The target is lethal factor: MREGKPREIDEVLSVGKDVHDKYGEDIDNLSAATLKESKSGVLGFFDGGGGIALNKRYLDSKKMDKAIDEAISDGYHPPRGKKTGLQSVAAHEYGHKLTEAAGRRHGKSLDAMADEIVKEARQTTGHRGVVKMASKISKYATVSNAEAVAEAFTDVYCNGGRAKRESIAIVNALDKRFGL

The starting minibinder is: SVFFFHIGLMQRYREALKAGLSAEEFRRVAEAHYEEFKRENPRYLSEGDIRQMQRLVDMVVAEAERKLRQ

Structure prediction before any mutation:
């Protein structure tokens, strides 16, 4: 149990458990992240090296709920449904880990795998362009295909059947890379 | 992932709207955030992340230019 913040740690670990249960033990070591402090307002990182780093300054369920709800209100992030703000952020970062893991299974970089997944979802949904499709998920999803996959994963994780059809198409394409 | 840079950028945008900053003043705030984030997180930022942060700044500043002129 991490010192001083057991509720917040449990929130993040619950997402990790859900990801592990669905995608199996081949997902990289998703144990509790290395905690860091930052003055920049950084809330956490996907570190690329095998873990998810969370900013200890913002490892606070109440502050994270506020920050995420503001981003949702501005259209920059998908709804979080019954998940906490920390769970939403953790889902986003696990979306990157899953894309990376899918890439490793298929001999592709994270970015190349994200491109493939988003292209497949574009075809499934009938969108003419990936940016337009991603914009249906969130403004942040239009930053890159890797971010579109992470945002789509967040939407499906938090909202289930109420997720955007674009998010569902992306997650279905991602799931195929794990034989699901 | 530059998601957390994005959250900090949106917080600064909301503050700029409340403070009545011009779009030009907000651009300077956004660029300061970008430079501060790079300085404090050098080990976690690839060249691709840097390009994505630049894209995010441009997107939010463009939104600010539309809203601050209305």
């Amino acid at each position: 149990m991490r010192e001083g913040k057991p509720r917040e740690i449990d929130e993040v670990l619950s997402v990790g458990k859900d990801v592990h249960d669905k995608y199996g033990e081949d997902i990289d070591n998703l144990s509790a992240a290395t905690l860091k402090e930052s003055k920049s307002g950084v809330l956490g990182f996907f570190d690329g090296g095998g873990g998810i780093a969370l900013n200890k300054r913002y490892l606070d369920s109440k502050k994270m709920d506020k920050a995420i709800d503001e981003a949702i209100s501005d259209g920059y992030h998908p709804p979080r449904g019954k998940k906490t703000g920390l769970q939403s952020v953790a889902a986003h970062e696990y979306g990157h880990k899953l894309t990376e893991a899918a890439g490793r299974r298929h001999g592709k970089s994270l970015d190349a795998m994200a491109d493939e997944i988003v292209k497949e979802a574009r075809q499934t949904t009938g969108h003419r362009g990936v940016v337009k499709m991603a914009s249906k998920i969130s403004k942040y999803a239009t930053v890159s295909n890797a971010e579109a996959v992470a945002e789509a994963f967040t939407d499906v994780y938090c909202n289930g059947g109420r997720a955007k059809r674009e998010s569902i198409a992306i997650v279905n394409a991602l799931d195929k890379r794990f034989g699901l | 992932s530059v998601f957390f840079f994005h959250i900090g950028l949106m917080q600064r945008y909301r503050e700029a709207l409340k403070a009545g900053l011009s779009a030009e003043e907000f651009r300077r705030v956004a660029e300061a955030h970008y430079e501060e984030f790079k300085r404090e997180n050098p080990r976690y930022l690839s060249e691709g992340d840097i390009r994505q942060m630049q894209r995010l700044v441009d997107m939010v500043v463009a939104e600010a230019e539309r809203k601050l002129r209305q």

All structures here are computed, so every effect on binding is a prediction rather than a measurement.

## Mutant 1

What happens when we mutate binder histidine 33 to serine and leucine 56 to tryptophan? The predicted effect is negative, so the starting design remains the template, the best design so far. Its Leu56 rests against target Tyr140 and Val143, while its His33 only grazes target Ser40. Tryptophan may be too bulky, but the mutant cannot be placed reliably enough to tell.

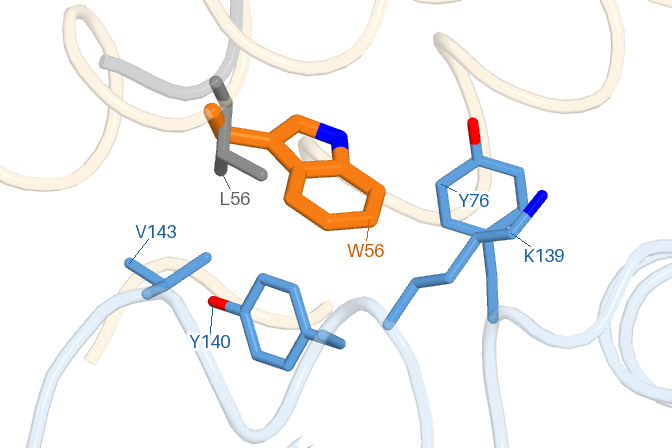
Leucine 56 to tryptophan, with the old side chain gray, the new one orange, and target Tyr76, Lys139, Tyr140 and Val143 blue. Dashes in these pictures mark polar contacts in a single prediction; a bond that most other predictions lack is treated as absent in the text.

## Mutant 2

How about phenylalanine 3 to methionine with glutamate 63 to aspartate? The modelled interface improves, and this becomes the template. Met3 keeps phenylalanine's packing against target His77, Val89, His92 and Tyr140, though it loses Ile68 and a backbone hydrogen bond to Tyr140. The shorter Asp63 preserves the hydrogen bond to target Tyr76 and salt bridge to Lys139, and adds packing against Tyr76. Either mutation could be responsible.

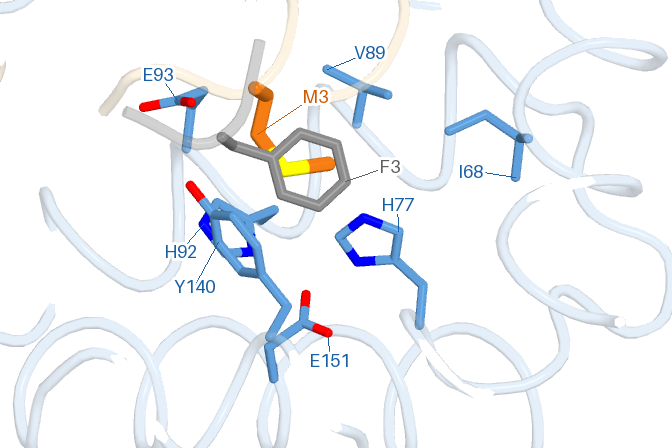
Phenylalanine 3 to methionine, among target Ile68, His77, Val89, His92 and Tyr140.

## Mutant 3

What does asparagine 41 to phenylalanine do? Its predicted effect is positive, and it joins the template. In this binder loop, asparagine touches target Val42, whereas phenylalanine also reaches Phe45, probably suiting these nonpolar neighbors better. Elsewhere, binder Phe4 gains target Phe46 and Ile52, and binder Ile7 gains target Leu43.

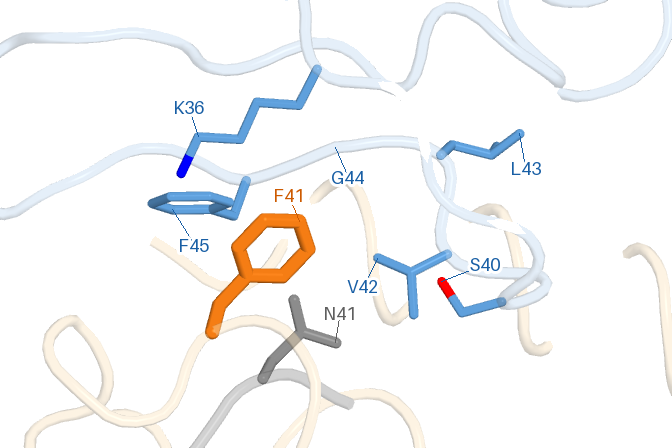
Asparagine 41 to phenylalanine, beside target Val42 and Phe45.

## Mutant 4

What if we combine phenylalanine 4 to threonine, histidine 6 to glutamine and phenylalanine 37 to histidine? The modelled interface deteriorates sharply. Phe4, on the binder's first helix, fills a hydrophobic target pocket that includes Leu43, Phe45, Phe46, Met64 and Val89. Small, polar threonine reaches only Val42 and Leu43. Binder Gln6 and His37 keep their predecessors' contacts, making the vacated pocket the likeliest cause.

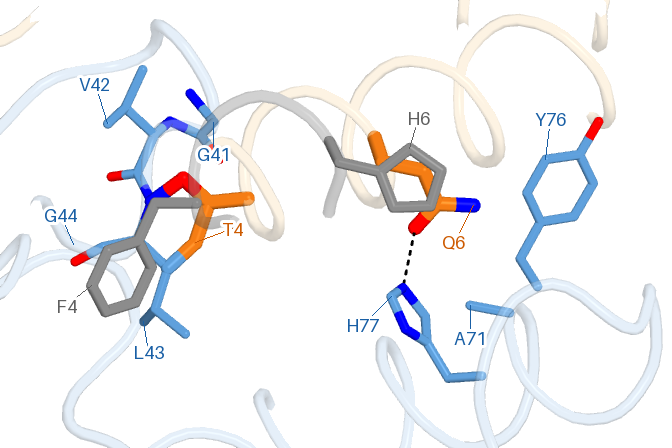
Phenylalanine 4 to threonine and histidine 6 to glutamine, with target Val42, Leu43, Tyr76 and His77.

## Mutant 5

How do methionine 3 to leucine and phenylalanine 4 to leucine fare together? The predicted effect is negative. Leu3 keeps methionine's packing and adds a backbone hydrogen bond to target Tyr140. Leu4 retains only target Leu43, Gly44 and Phe46. Reduced pocket contact may matter in this model, but the mutations cannot be separated here.

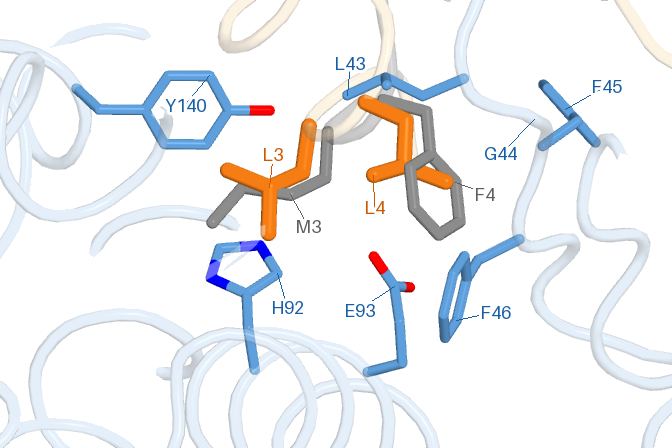
Phenylalanine 4 to leucine and methionine 3 to leucine, with target Leu43, Phe46, His92 and Tyr140.

## Mutant 6

What follows from returning aspartate 63 to glutamate? The predicted effect is strongly negative. From the binder's third helix, both acids pair with target Lys139 and hydrogen-bond to Tyr76, but glutamate loses the packing against Tyr76. Binder Met3 and Phe4 also shed contacts. Since the charge is unchanged, length appears to matter.

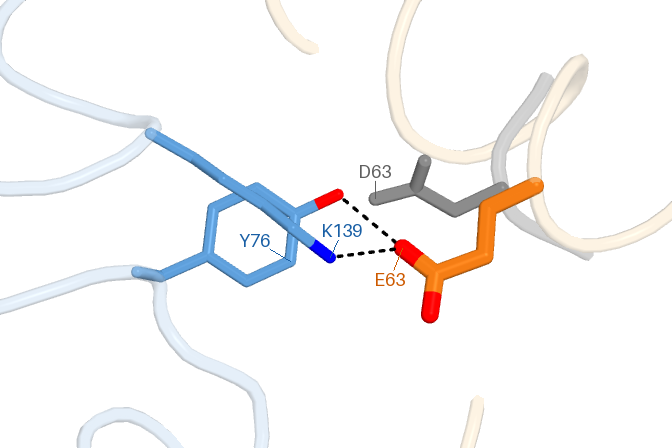
Aspartate 63 to glutamate, beside target Tyr76 and Lys139.

## Mutant 7

And methionine 3 to leucine alone? The modelled interface deteriorates. Leucine gains a backbone hydrogen bond to target Tyr140 but loses His77, while binder Phe4 loses target Phe46. A branched side chain may fit less comfortably in this particular template.

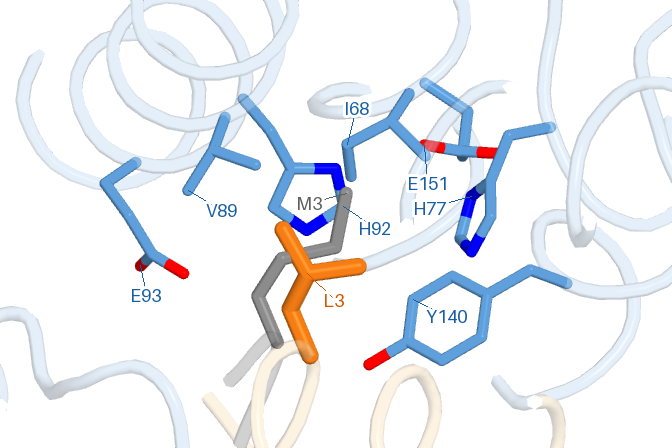
Methionine 3 to leucine, among target His77, Val89, His92 and Tyr140.

## Mutant 8

What comes of phenylalanine 4 to tyrosine with phenylalanine 41 to isoleucine? A large deterioration of the modelled interface follows. Tyr4 keeps only target Leu43 and Val89, perhaps because its hydroxyl is costly to bury. Binder Ile41 leaves target Val42 and Phe45 and merely brushes Leu35. Both losses could contribute.

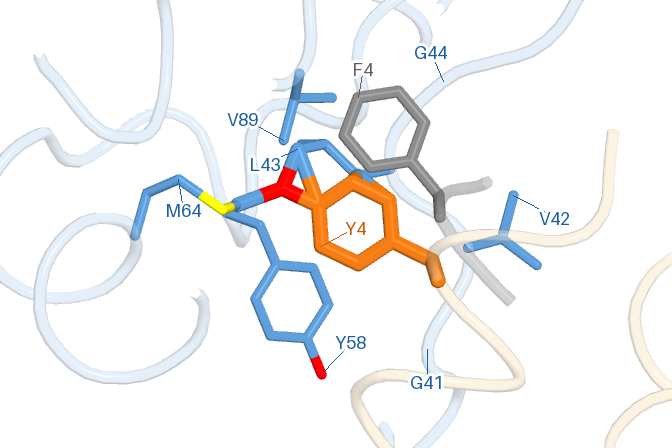
Phenylalanine 4 to tyrosine, with target Leu43, Met64 and Val89.

## Mutant 9

How does the template respond to phenylalanine 4 to histidine and methionine 10 to alanine? The predicted effect is strongly negative. No dependable bound arrangement emerges, so the new contacts are unknown. Histidine is more polar than the pocket-filling phenylalanine, and alanine removes most of a side chain that lies against target Ala71, Asp74 and Tyr76. Either might hurt.

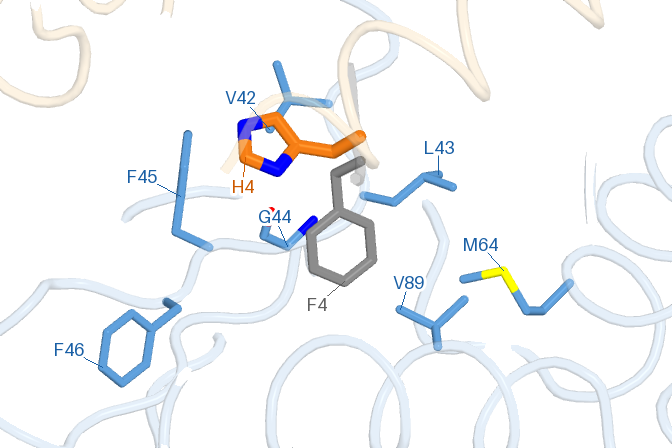
Phenylalanine 4 to histidine, with target Leu43, Phe45, Phe46 and Val89.

## Mutant 10

What about arginine 12 to glycine, glutamate 40 to aspartate and aspartate 63 to asparagine? The modelled interface deteriorates greatly, and the binder's placement becomes uncertain. Shortening Glu40 could break its hydrogen bonds to target Ser38 and Ser40, while neutral asparagine cannot form the salt bridge to Lys139. Binder Arg12 hardly meets the target, but glycine could destabilize its helix.

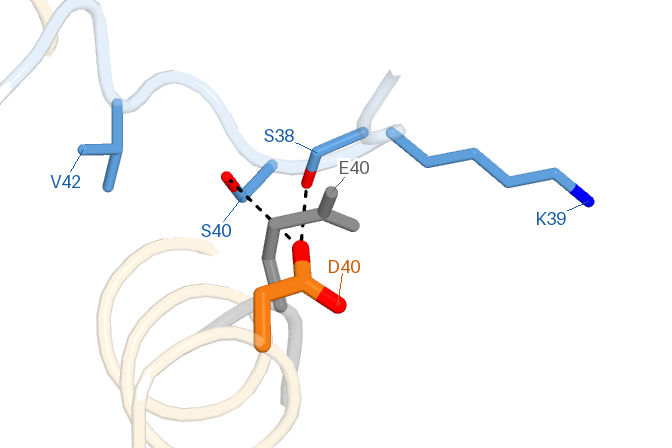
Glutamate 40 to aspartate, near target Ser38, Ser40 and Val42.

## Mutant 11

Where does methionine 3 to glutamine lead? The predicted effect is negative. Glutamine still touches target His77, Val89 and His92, but trades packing against Tyr140 for a backbone hydrogen bond. The two side chains are similar in size, so burying a polar amide may be the cost.

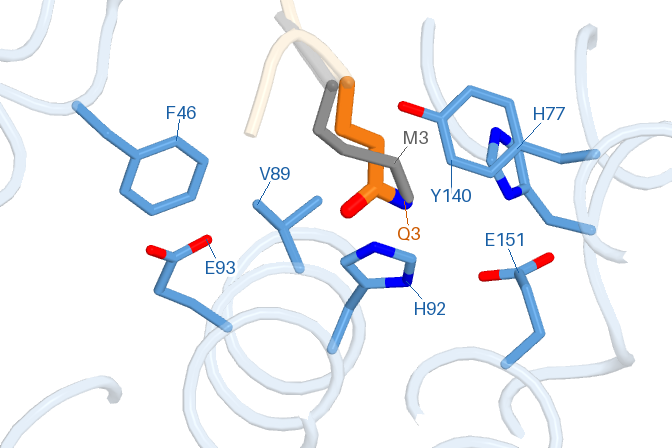
Methionine 3 to glutamine, among target His77, Val89, His92 and Tyr140.

## Mutant 12

What results from arginine 12 to tyrosine plus tyrosine 44 to glutamine? The modelled interface deteriorates. Tyr12 settles against target Gly41 and hydrogen-bonds to its backbone. In the binder loop, Gln44 keeps target Phe45 but loses Asp47, and binder Met3 slips off target Tyr140. These mixed changes leave the cause unclear.

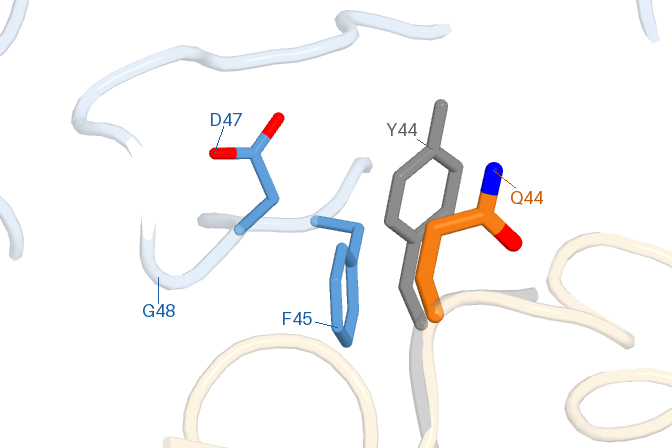
Tyrosine 44 to glutamine, beside target Phe45, Asp47 and Gly48.

## Mutant 13

How do phenylalanine 4 to leucine, arginine 14 to histidine and arginine 55 to lysine combine? The predicted effect is positive, and all three enter the template. This time Leu4 keeps most of the target pocket, losing only Ile52 and Leu54. Binder His14 replaces a salt bridge to target Asp74 with a hydrogen bond, and binder Lys55 preserves the contacts with target Val143. On the binder's second helix, Glu36 gains target Val42 and Phe37 gains target Phe45. No single mutation can take the credit.

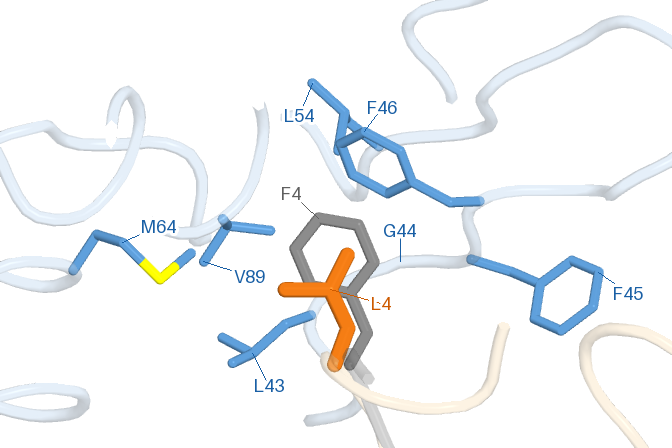
Phenylalanine 4 to leucine, among target Leu43, Phe45, Phe46, Met64 and Val89.

## Mutant 14

What if methionine 3 to leucine now accompanies glutamine 52 to isoleucine? The modelled interface improves, and both carry forward. Leu3 loses target His77 but adds packing against Tyr140, keeping the backbone hydrogen bond. Binder Ile52 touches target Val143 as glutamine does, plausibly as a better hydrophobic match. Given mutant 7, either isoleucine outweighs a cost of leucine or the altered template suits leucine better.

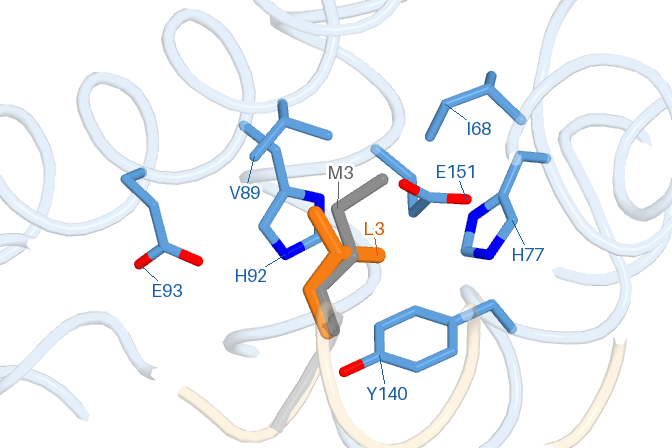
Methionine 3 to leucine, with target His77, Val89, His92 and Tyr140.

## Mutant 15

What do histidine 6 to asparagine, glutamate 36 to proline and leucine 45 to lysine bring? Their predicted effect is negative. Asn6 keeps the hydrogen bond to target His77 but loses packing against Tyr76 and His77. Binder Pro36 gives up target Ser40 and Val42, and binder Lys45 gives up target Phe45. Lost packing is a plausible cause, and proline may also distort the second helix.

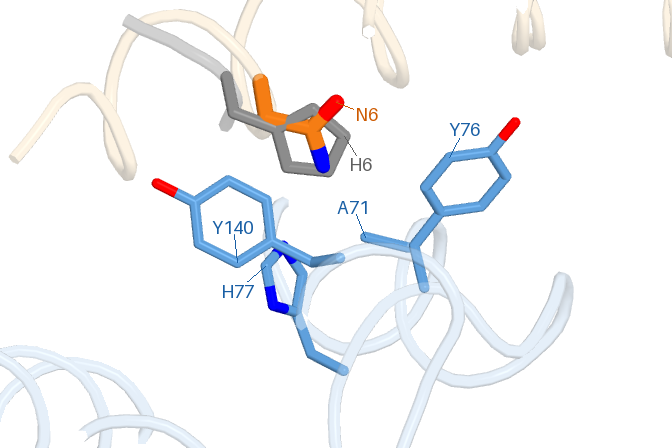
Histidine 6 to asparagine, near target Tyr76, His77 and Tyr140.

## Mutant 16

How about leucine 4 to isoleucine with valine 60 to tyrosine? Here the modelled interface deteriorates severely. Leu4 touches target Gly44 and Phe46 in the current template, whereas isoleucine meets only Leu54. Binder Tyr60 scarcely reaches target Tyr76, valine's packing partner, and binder His6 loses target His77. Altered branching or added bulk may shift the binder.

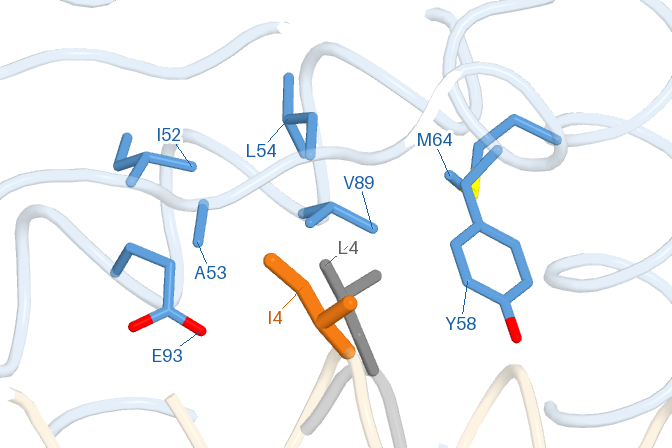
Leucine 4 to isoleucine, with target Leu54, Met64 and Val89.

## Mutant 17

What happens with tyrosine 13 to histidine and leucine 45 to alanine? The predicted effect is negative. Either residue at position 13 only skims target Asp74. Alanine loses leucine's contact with target Phe45, which also parts from binder Phe37, so uncovering that ring may be to blame. Binder His6 loses its hydrogen bond too, and a new salt bridge from binder Lys67 to target Asp74 apparently cannot compensate.

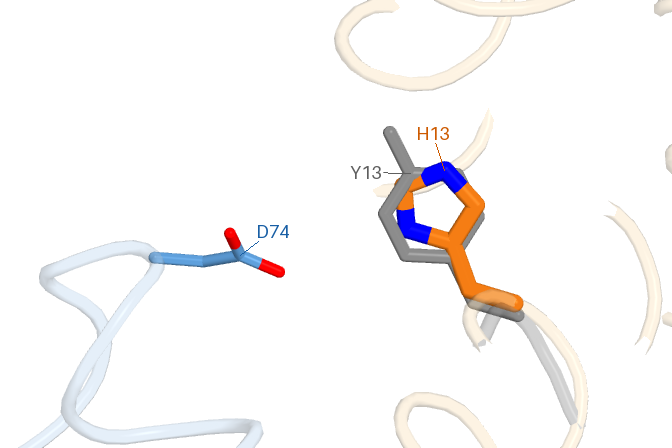
Tyrosine 13 to histidine, near target Asp74.

## Mutant 18

How do serine 1 to glutamine and glutamate 40 to phenylalanine fare? The modelled interface deteriorates. Ser1 hydrogen-bonds to target Glu93 and rests against His96, while the longer glutamine makes only glancing contacts. Binder position 40 exchanges target Val42 for Ser38, and binder Lys18 approaches the like-charged target Lys66. The lost bond and the repulsion may both count.

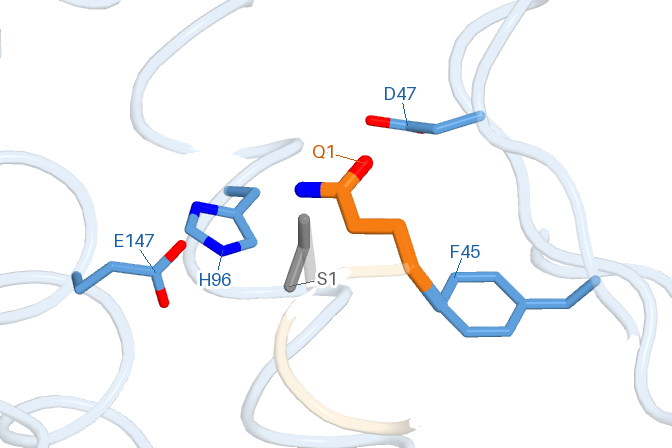
Serine 1 to glutamine, with the old binder laid onto the new pose, near target Phe45, Asp47, His96 and Glu147.

## What the predictions favor

The best design is mutant 14, whose modelled interface improves greatly on the start: SVLLFHIGLMQRYHEALKAGLSAEEFRRVAEAHYEEFKREFPRYLSEGDIRIMQKLVDMVVADAERKLRQ

It carries Leu3, Leu4, His14, Phe41, Ile52, Lys55 and Asp63, and its interface is predicted with confidence.

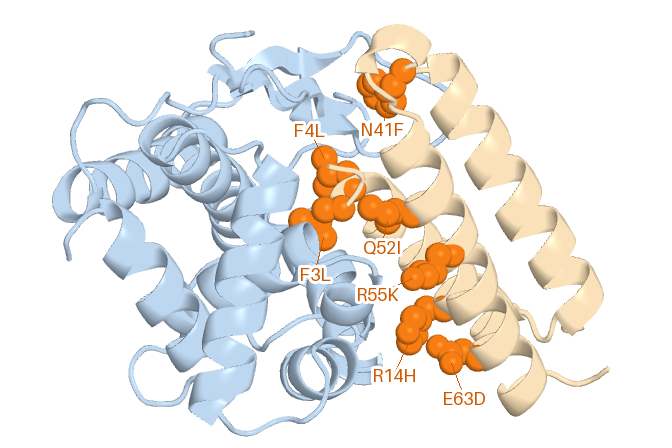
The final complex, with the target pale blue, the binder pale orange and side chains that differ from the start as orange spheres.

On the binder's first helix, the predictions favor methionine or leucine at position 3, depending on context, against target Val89, His92 and Tyr140. Position 4 suits phenylalanine or, in some combinations, leucine near target Phe46. Binder His6 and Met10 provide packing around target Tyr76, though neither is tested alone.

The clearest single-mutation evidence favors binder Phe41 over asparagine against target Val42 and Phe45, and binder Asp63 over glutamate beside target Tyr76 and Lys139. Combined mutations suggest keeping nonpolar binder Phe37 and Leu45 on target Phe45, binder Ile52 and Leu56 near target Val143 and Tyr140, and small, polar binder Ser1 by target Glu93.

The predictions disfavor glutamine at position 3. Less certainly, because other mutations accompany them, they also disfavor threonine, histidine, tyrosine or isoleucine at 4, bulky aromatics at 56 and 60, and glycine or proline within the helices.